# Side-chain replacements in a minibinder against an Arundo donax PORR protein

The starting design was an 80-residue helical minibinder, modelled against a PORR domain-containing protein from Arundo donax.

Target sequence: MFKAALWAVWCMGPDNISAKLDFLKTTFGCSEAEMALVVSKAPQILRISEGKLSRTVKYLTVELGLKPQYIAYRPALLSYSMQRRLMPRHYVIKVLKAKGLVKEDIDFYNVVCSTEKRFKVKFLDRYKESVPGLADSYVTACSGQMPHEIQL

Starting binder: SNYEDILLYMAVLLIILKKSDSPRKKELYPILKRMYKKLVKAYFNGDDDDIDEEFVEEVESFLSKILGVIQADDDDDDDD

Predicted complex (target, then binder):
């Protein structure tokens, strides 16, 4: 089990890792030194396919409006499931922003990195009366389904 | 971070050092390469649970040194 994961890393070889680094450098517009720092913070991103990395970066930049430098400084964002973590929590924050219940400048990285328990308390339980059905919509979103629109 | 994450980070630093024009490359690259091979061999032999925590801390300290060298070279290219 652990040997199989290590074998996969070993079999990647320097050329395969180098190609992944070139992809990341282009994606973030950063230097070799900046890439060393990115990898030091989240080495696990090297195990993610370029296609998945590209889709996640596109979501974070286009849908969330996050700058590439923001993401490069917080590369663990690329490790979270788009369906089960990034999209559901973005949906909740978007609804709360639309109702004026959270600040527009809320730090998305902190929202994503919160434990499930802390997220539920801070963003769902706190606003249960203000936004009825938000928790149910969050659960629906985490299943990969489109949540019902919250009536405003 | 797990052993796998350390090995991935080491592999990245090996690649960056190999490409580097740093004067420290001749000193640091062979050392990092030997450490990498030792850790990979330990994994293949099933000794990864027996690896000394003190050695892991030594490796992590050395990786921080390598990162610092790479960062210093990047900063030295800043011509204002």
């Amino acid at each position: 089990m652990f040997k199989a994961a290590l074998w996969a890393v070993w079999c990647m070889g320097p050329d395969n890792i180098s190609a992944k680094l070139d992809f990341l450098k282009t994606t973030f517009g950063c230097s070799e030194a900046e890439m060393a720092l990115v990898v030091s913070k989240a080495p696990q991103i090297l195990r993610i396919s370029e296609g998945k990395l590209s889709r996640t970066v596109k979501y974070l930049t286009v849908e969330l409006g996050l700058k590439p430098q923001y993401i490069a400084y917080r590369p663990a964002l690329l490790s979270y499931s788009m369906q089960r973590r990034l999209m559901p929590r973005h949906y909740v924050i978007k609804v709360l922003k639309a109702k004026g219940l959270v600040k527009e400048d809320i730090d998305f990285y902190n929202v994503v990195c919160s434990t499930e328990k802390r997220f539920k308390v801070k963003f769902l339980d706190r606003y249960k009366e203000s936004v009825p059905g938000l928790a149910d919509s969050y659960v629906t979103a985490c299943s990969g389904q489109m949540p019902h629109e919250i009536q405003l | 971070s797990n052993y796998e994450d350390i090995l991935l980070y080491m592999a990245v630093l090996l690649i960056i050092l190999k490409k580097s024009d740093s004067p420290r490359k001749k000193e640091l690259y062979p050392i990092l390469k030997r450490m990498y091979k030792k850790l990979v061999k330990a994994y293949f032999n099933g000794d990864d649970d027996d690896i000394d925590e003190e050695f892991v801390e030594e490796v992590e300290s050395f990786l921080s040194k390598i990162l610092g060298v790479i960062q210093a070279d990047d900063d030295d290219d800043d011509d204002d």

The binder's first helix lay across a largely hydrophobic surface, with salt bridges at either end: Glu4 and Asp5 to target Arg47, and Lys19 to target Glu32. Its second helix met the target's N-terminal region, and its third rested on target Ala33, Ala36 and Leu37. All structures and binding outcomes here were computed, with no experiment behind them.

## Tyr43 to Val, Asp74 to Glu

In this binder, Tyr43 to Val with Asp74 to Glu boosted predicted binding, and the mutant became the running best. Val43 gave up most of the tyrosine's contact with target Phe2 and Leu6. Glu74 stayed against target Ala33 and added hydrogen bonds to Ser31 and the Glu32 and Ala33 backbone, so its extra reach plausibly helped.

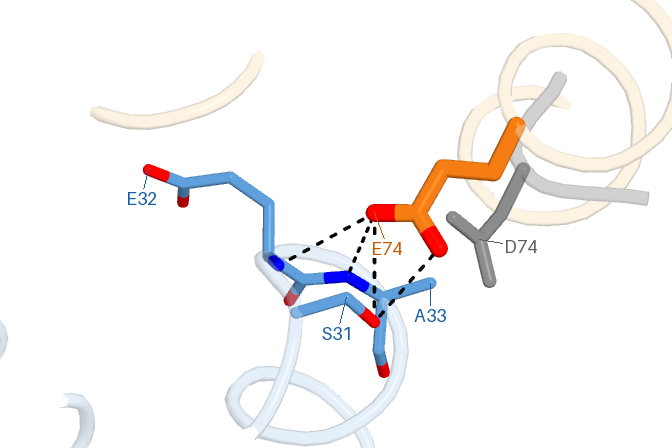
Asp74 to Glu by target Ser31, Glu32 and Ala33, with the old side chain gray, the new one orange and target residues blue. Here and below, any dashes link polar atoms that lie close in one sampled model; the description keeps to bonds found in a majority of the models.

## Val12 to Ala, Lys33 to Asp

The Val12 to Ala, Lys33 to Asp mutant was predicted to bind far more strongly and became the running best. Ala12 still touched target Leu21 and Val39, while position 33 had no steady contact either way. Binder Lys19 gained a salt bridge to target Asp22, and Ile70 reached target Ala36. Less bulk at 12 may have let the helices settle closer.

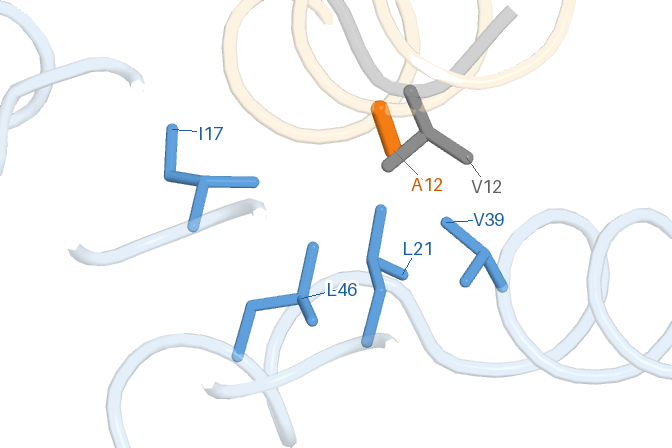
Val12 to Ala among target Ile17, Leu21, Val39 and Leu46.

## Lys25 to Glu, Phe44 to Ser

Lys25 to Glu with Phe44 to Ser left predicted affinity about the same, and neither was kept. Neither original residue held the target steadily in the running best, and Ser44 only grazed target Leu6, so there was apparently little to lose.

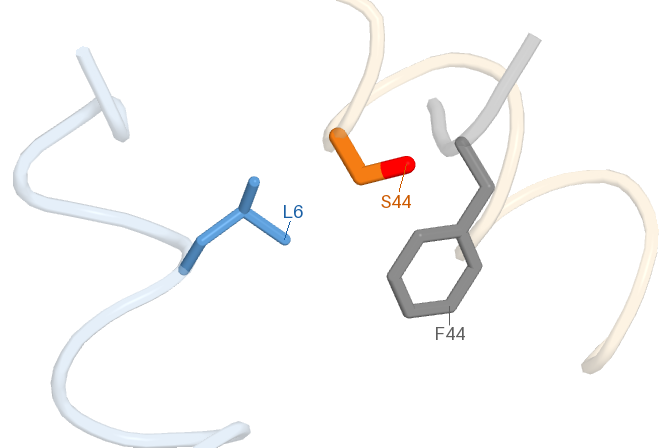
Phe44 to Ser near target Leu6, with the old binder laid onto the new pose.

## Ile15 to Lys, Val40 to Phe

Judged against the running best, Ile15 to Lys with Val40 to Phe sharply diminished predicted binding and was discarded. Ile15 had nestled against target Ile17, Ser18 and Leu21, and Val40 against target Leu6 and Trp10. The mutant could not be placed reliably; a buried charge or an oversized ring could have been responsible.

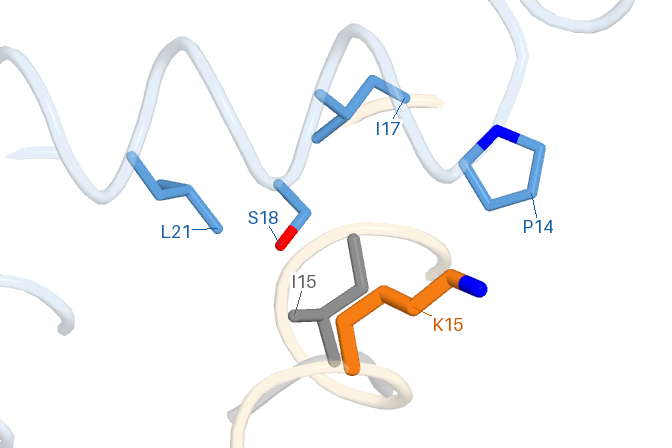
Ile15 to Lys, laid onto the earlier pose, by target Pro14, Ile17, Ser18 and Leu21.

## Glu4 to Lys, Asp5 to Glu

With Glu4 to Lys and Asp5 to Glu, binding was expected to fall far below the running best, which stayed. Both salt bridges to target Arg47 vanished, and Lys4 put a positive charge beside that arginine, probably turning attraction into repulsion.

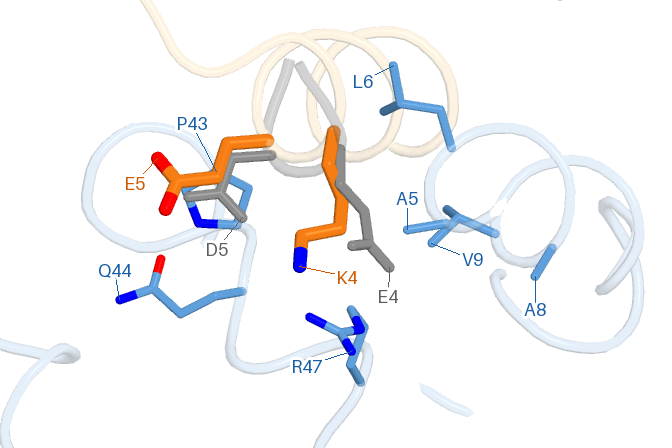
Glu4 to Lys and Asp5 to Glu near target Ala5, Pro43 and Arg47.

## Glu4 to Asp, Lys19 to Ala

Glu4 to Asp with Lys19 to Ala greatly reduced predicted binding and was dropped. Asp4 made a backbone hydrogen bond with target Arg47 in place of a salt bridge, and Ala19 could not pair with target Asp22. The binder took a different pose, perhaps because both ends of its first helix had loosened.

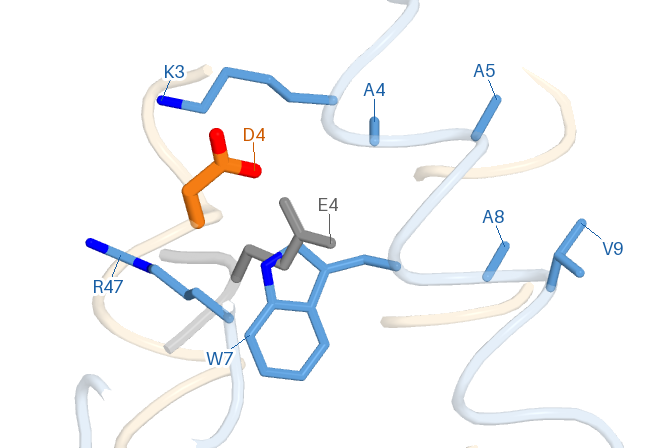
Glu4 to Asp near target Ala5, Ala8 and Arg47.

## Tyr3 to Arg, Leu7 to Met

The Tyr3 to Arg, Leu7 to Met mutant was predicted to bind much like the running best and was not kept. Both positions lost contact with target Phe2, and position 7 also left target Leu6 and Val9, suggesting that this edge contributed little.

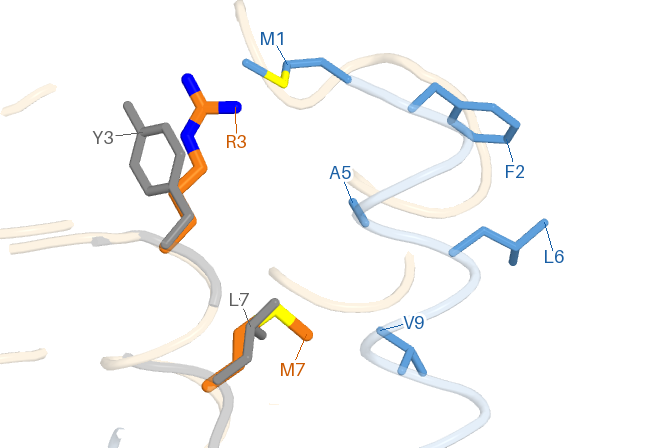
Tyr3 to Arg and Leu7 to Met near target Phe2, Leu6 and Val9.

## Tyr3 to Phe, Leu8 to Val

Tyr3 to Phe with Leu8 to Val spared predicted affinity without improving it, so the running best stood. Phe3 left target Phe2. The shorter Val8 lost target Val9 and Met12 but held Pro43, Leu46 and Arg47, which may have been enough.

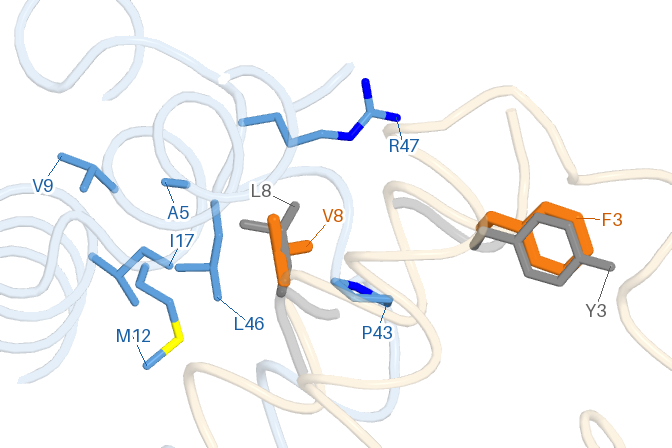
Leu8 to Val and Tyr3 to Phe, with target Val9, Met12, Pro43, Leu46 and Arg47.

## Ile15 to Val

Judged against the running best, Ile15 to Val improved predicted binding and was carried forward. Valine touched the same target residues, Ile17, Ser18 and Leu21, so the contacts did not explain the gain. A slightly smaller hydrophobic group may simply have fitted better.

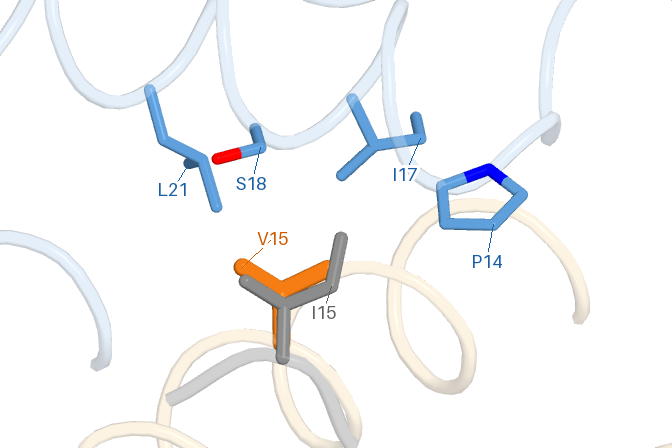
Ile15 to Val against target Pro14, Ile17, Ser18 and Leu21.

## Val15 to Gln, Ile16 to Trp

With Val15 to Gln and Ile16 to Trp, binding was expected to drop steeply, and both were discarded. No dependable pose emerged. Both original residues had lain against target Leu21, with Ile16 also on target Ala36, and a polar amide or a bulky indole could have spoiled that close fit.

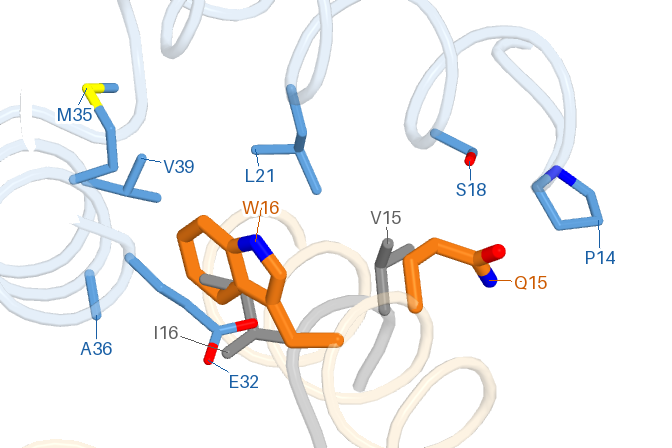
Val15 to Gln and Ile16 to Trp near target Ser18, Leu21 and Ala36.

## Lys19 to Arg, Gln71 to Val

Lys19 to Arg with Gln71 to Val boosted predicted binding, giving a new running best. Arg19 kept the hydrogen bond to target Ser18 and bridged both Asp22 and Glu32, as its broad guanidinium group allows, despite the nearby target Lys25. Val71 traded a hydrogen bond to the target Ala33 backbone for hydrophobic contact with Leu37. Either could have helped.

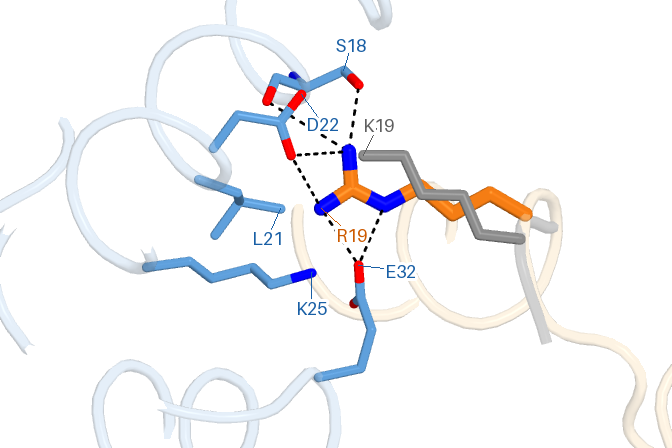
Lys19 to Arg among target Ser18, Asp22, Lys25 and Glu32.

## Arg19 to Met, Val71 to Ile

The Arg19 to Met, Val71 to Ile mutant was predicted to be a far weaker binder and was dropped. Its placement was uncertain. Methionine could not supply arginine's salt bridges, the likelier cause, although extra bulk against target Leu37 could not be excluded.

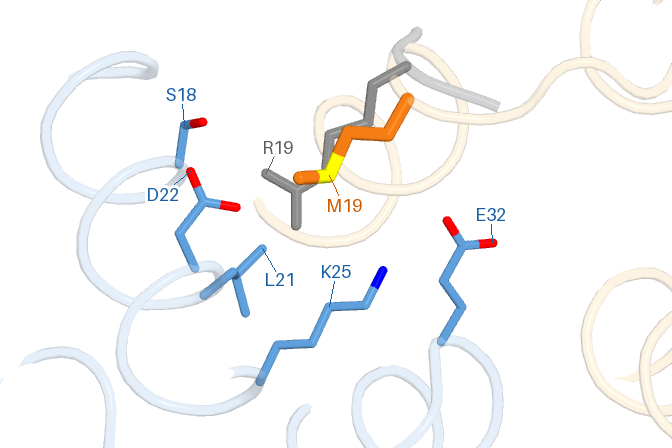
Arg19 to Met near target Ser18, Asp22 and Glu32.

## Leu8 to Val, Leu67 to Gln

Leu8 to Val with Leu67 to Gln compromised predicted affinity, and neither was kept. Val8 retained the leucine's partners, while Gln67 hydrogen-bonded to the target Ala36 backbone but set a polar group against Leu37. Since Val8 had been tolerated earlier, suspicion fell on Gln67.

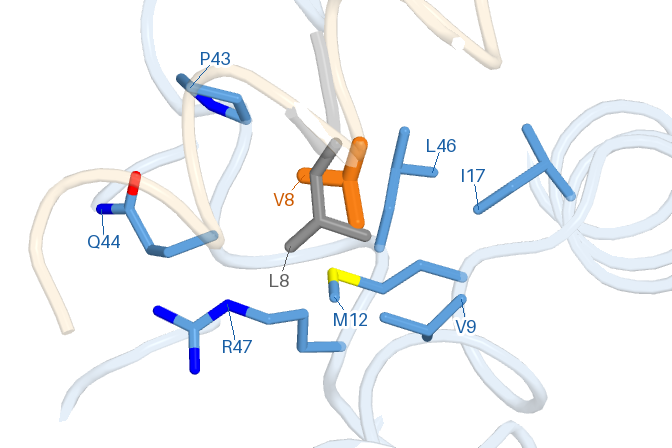
Leu8 to Val among target Met12, Ile17, Pro43, Leu46 and Arg47.

## Tyr9 to Phe, Val40 to Ala

Judged against the running best, Tyr9 to Phe with Val40 to Ala brought no real change in predicted binding and was set aside. Phe9 covered target Val39, Ser40 and Pro43 as tyrosine had, so the hydroxyl looked dispensable. Binder position 40 had no steady contact before or after.

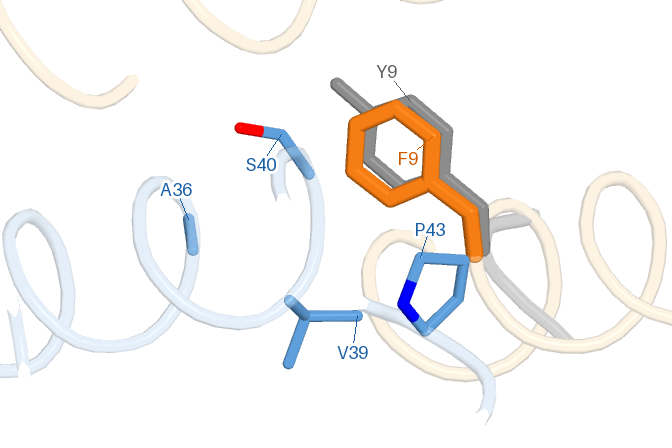
Tyr9 to Phe over target Val39, Ser40 and Pro43.

## Leu13 to Met, Val40 to Ile

With Leu13 to Met and Val40 to Ile, binding was expected to stay about level, and the running best remained. Met13 preserved the hydrophobic contact with target Ala36, and Ile40 merely brushed target Trp10.

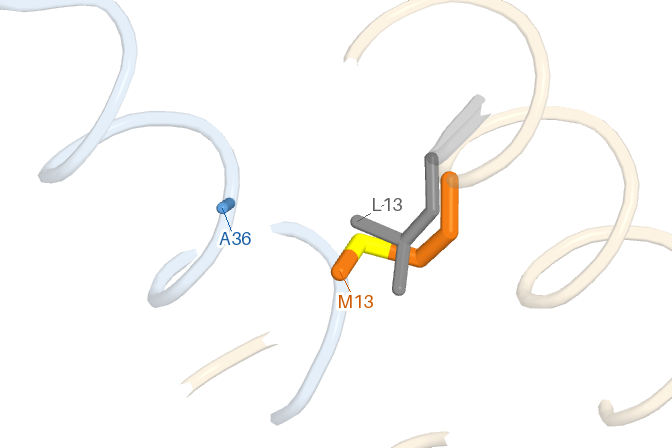
Leu13 to Met beside target Ala36.

## Ala11 to Pro, Leu67 to Arg

Ala11 to Pro with Leu67 to Arg reduced predicted binding and was not kept. Arg67 lost target Leu37. Pro11 gained contact with target Val9, but proline may have distorted the first helix, since binder Asp5 lost its salt bridge and Leu8 left target Leu46 and Arg47.

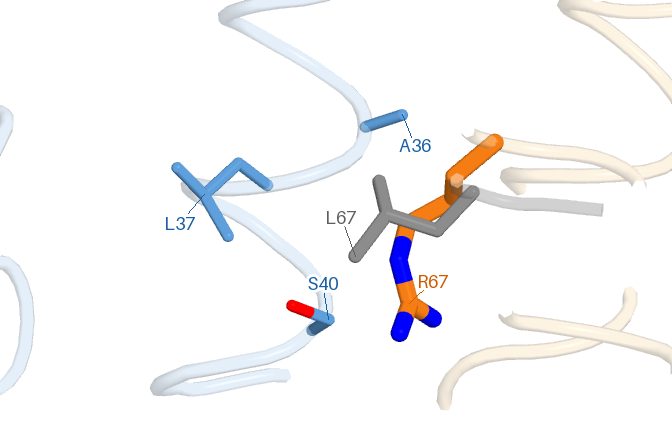
Leu67 to Arg by target Ala36, Leu37 and Ser40.

## Asn45 to Met, Val71 to Glu

The Asn45 to Met, Val71 to Glu mutant was predicted to bind far more weakly and was discarded. Position 45 stayed clear of the target. Glu71 left target Leu37 for a salt bridge with Lys41, and the pose shifted, taking binder Tyr9 and Ala12 off target Val39. The new ion pair apparently did not repay the lost packing.

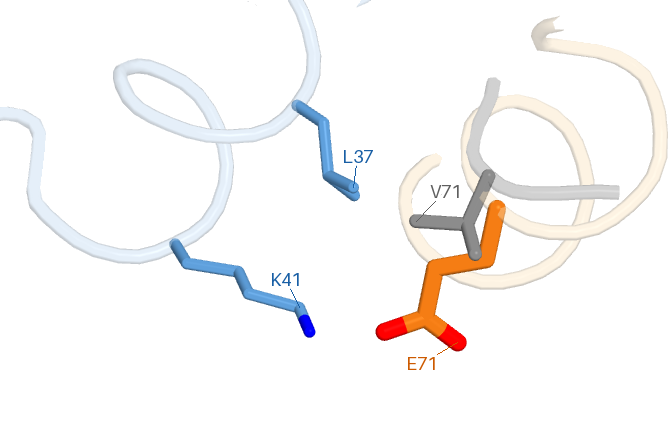
Val71 to Glu near target Leu37 and Lys41, with the old binder laid onto the new pose.

## Asp5 to Asn, Ile70 to Leu

Asp5 to Asn with Ile70 to Leu left predicted affinity essentially unchanged, and neither was kept. Asn5 stayed on target Pro43 without the Arg47 salt bridge, and Leu70 only skimmed target Ala33 and Ala36, so neither original interaction seemed essential.

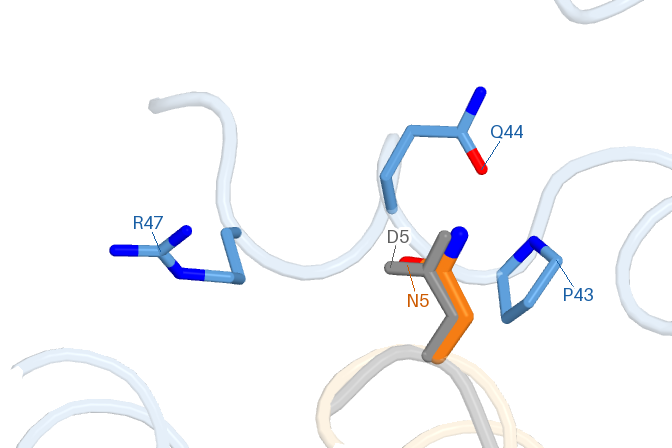
Asp5 to Asn by target Pro43, Gln44 and Arg47.

## What the predictions favor

The overall best design carried Ala12, Val15, Arg19, Asp33, Val43, Val71 and Glu74. It had a confidently modelled interface and was predicted to bind far better than the start.

Final binder: SNYEDILLYMAALLVILKRSDSPRKKELYPILDRMYKKLVKAVFNGDDDDIDEEFVEEVESFLSKILGVIVADEDDDDDD

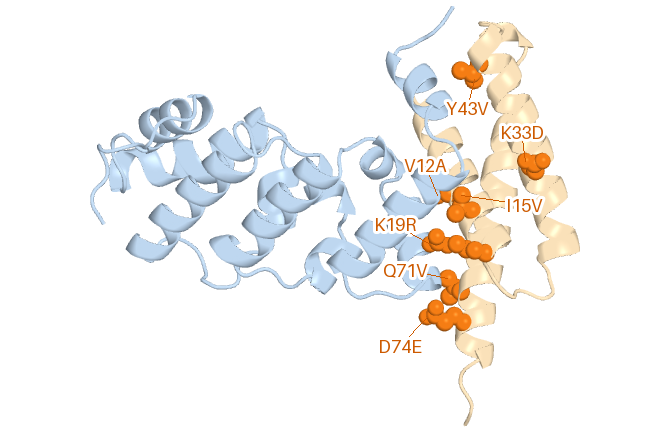
The final complex, with the target pale blue, the binder pale orange and side chains that differ from the start as orange spheres.

The predictions favored compact hydrophobic residues along the binder's first helix: Ala12 on target Val39, and Val15 and Ile16 around target Leu21. Beside them, Leu8 or Val8 sat on target Pro43 and Leu46, and either Tyr9 or Phe9 served. On the third helix, they favored nonpolar Leu67 and Val71 against target Leu37.

Charge suited the edges, with Arg19 between target Asp22 and Glu32, and Glu74 reaching target Ser31. Glu4 was worth retaining, although the Asp5 salt bridge appeared optional.

The patterns to avoid, all inferred from paired replacements, were positive charge beside target Arg47, an uncharged residue at 19, polar groups at 15, 67 or 71, large rings at 16 or 40, and proline within the first helix.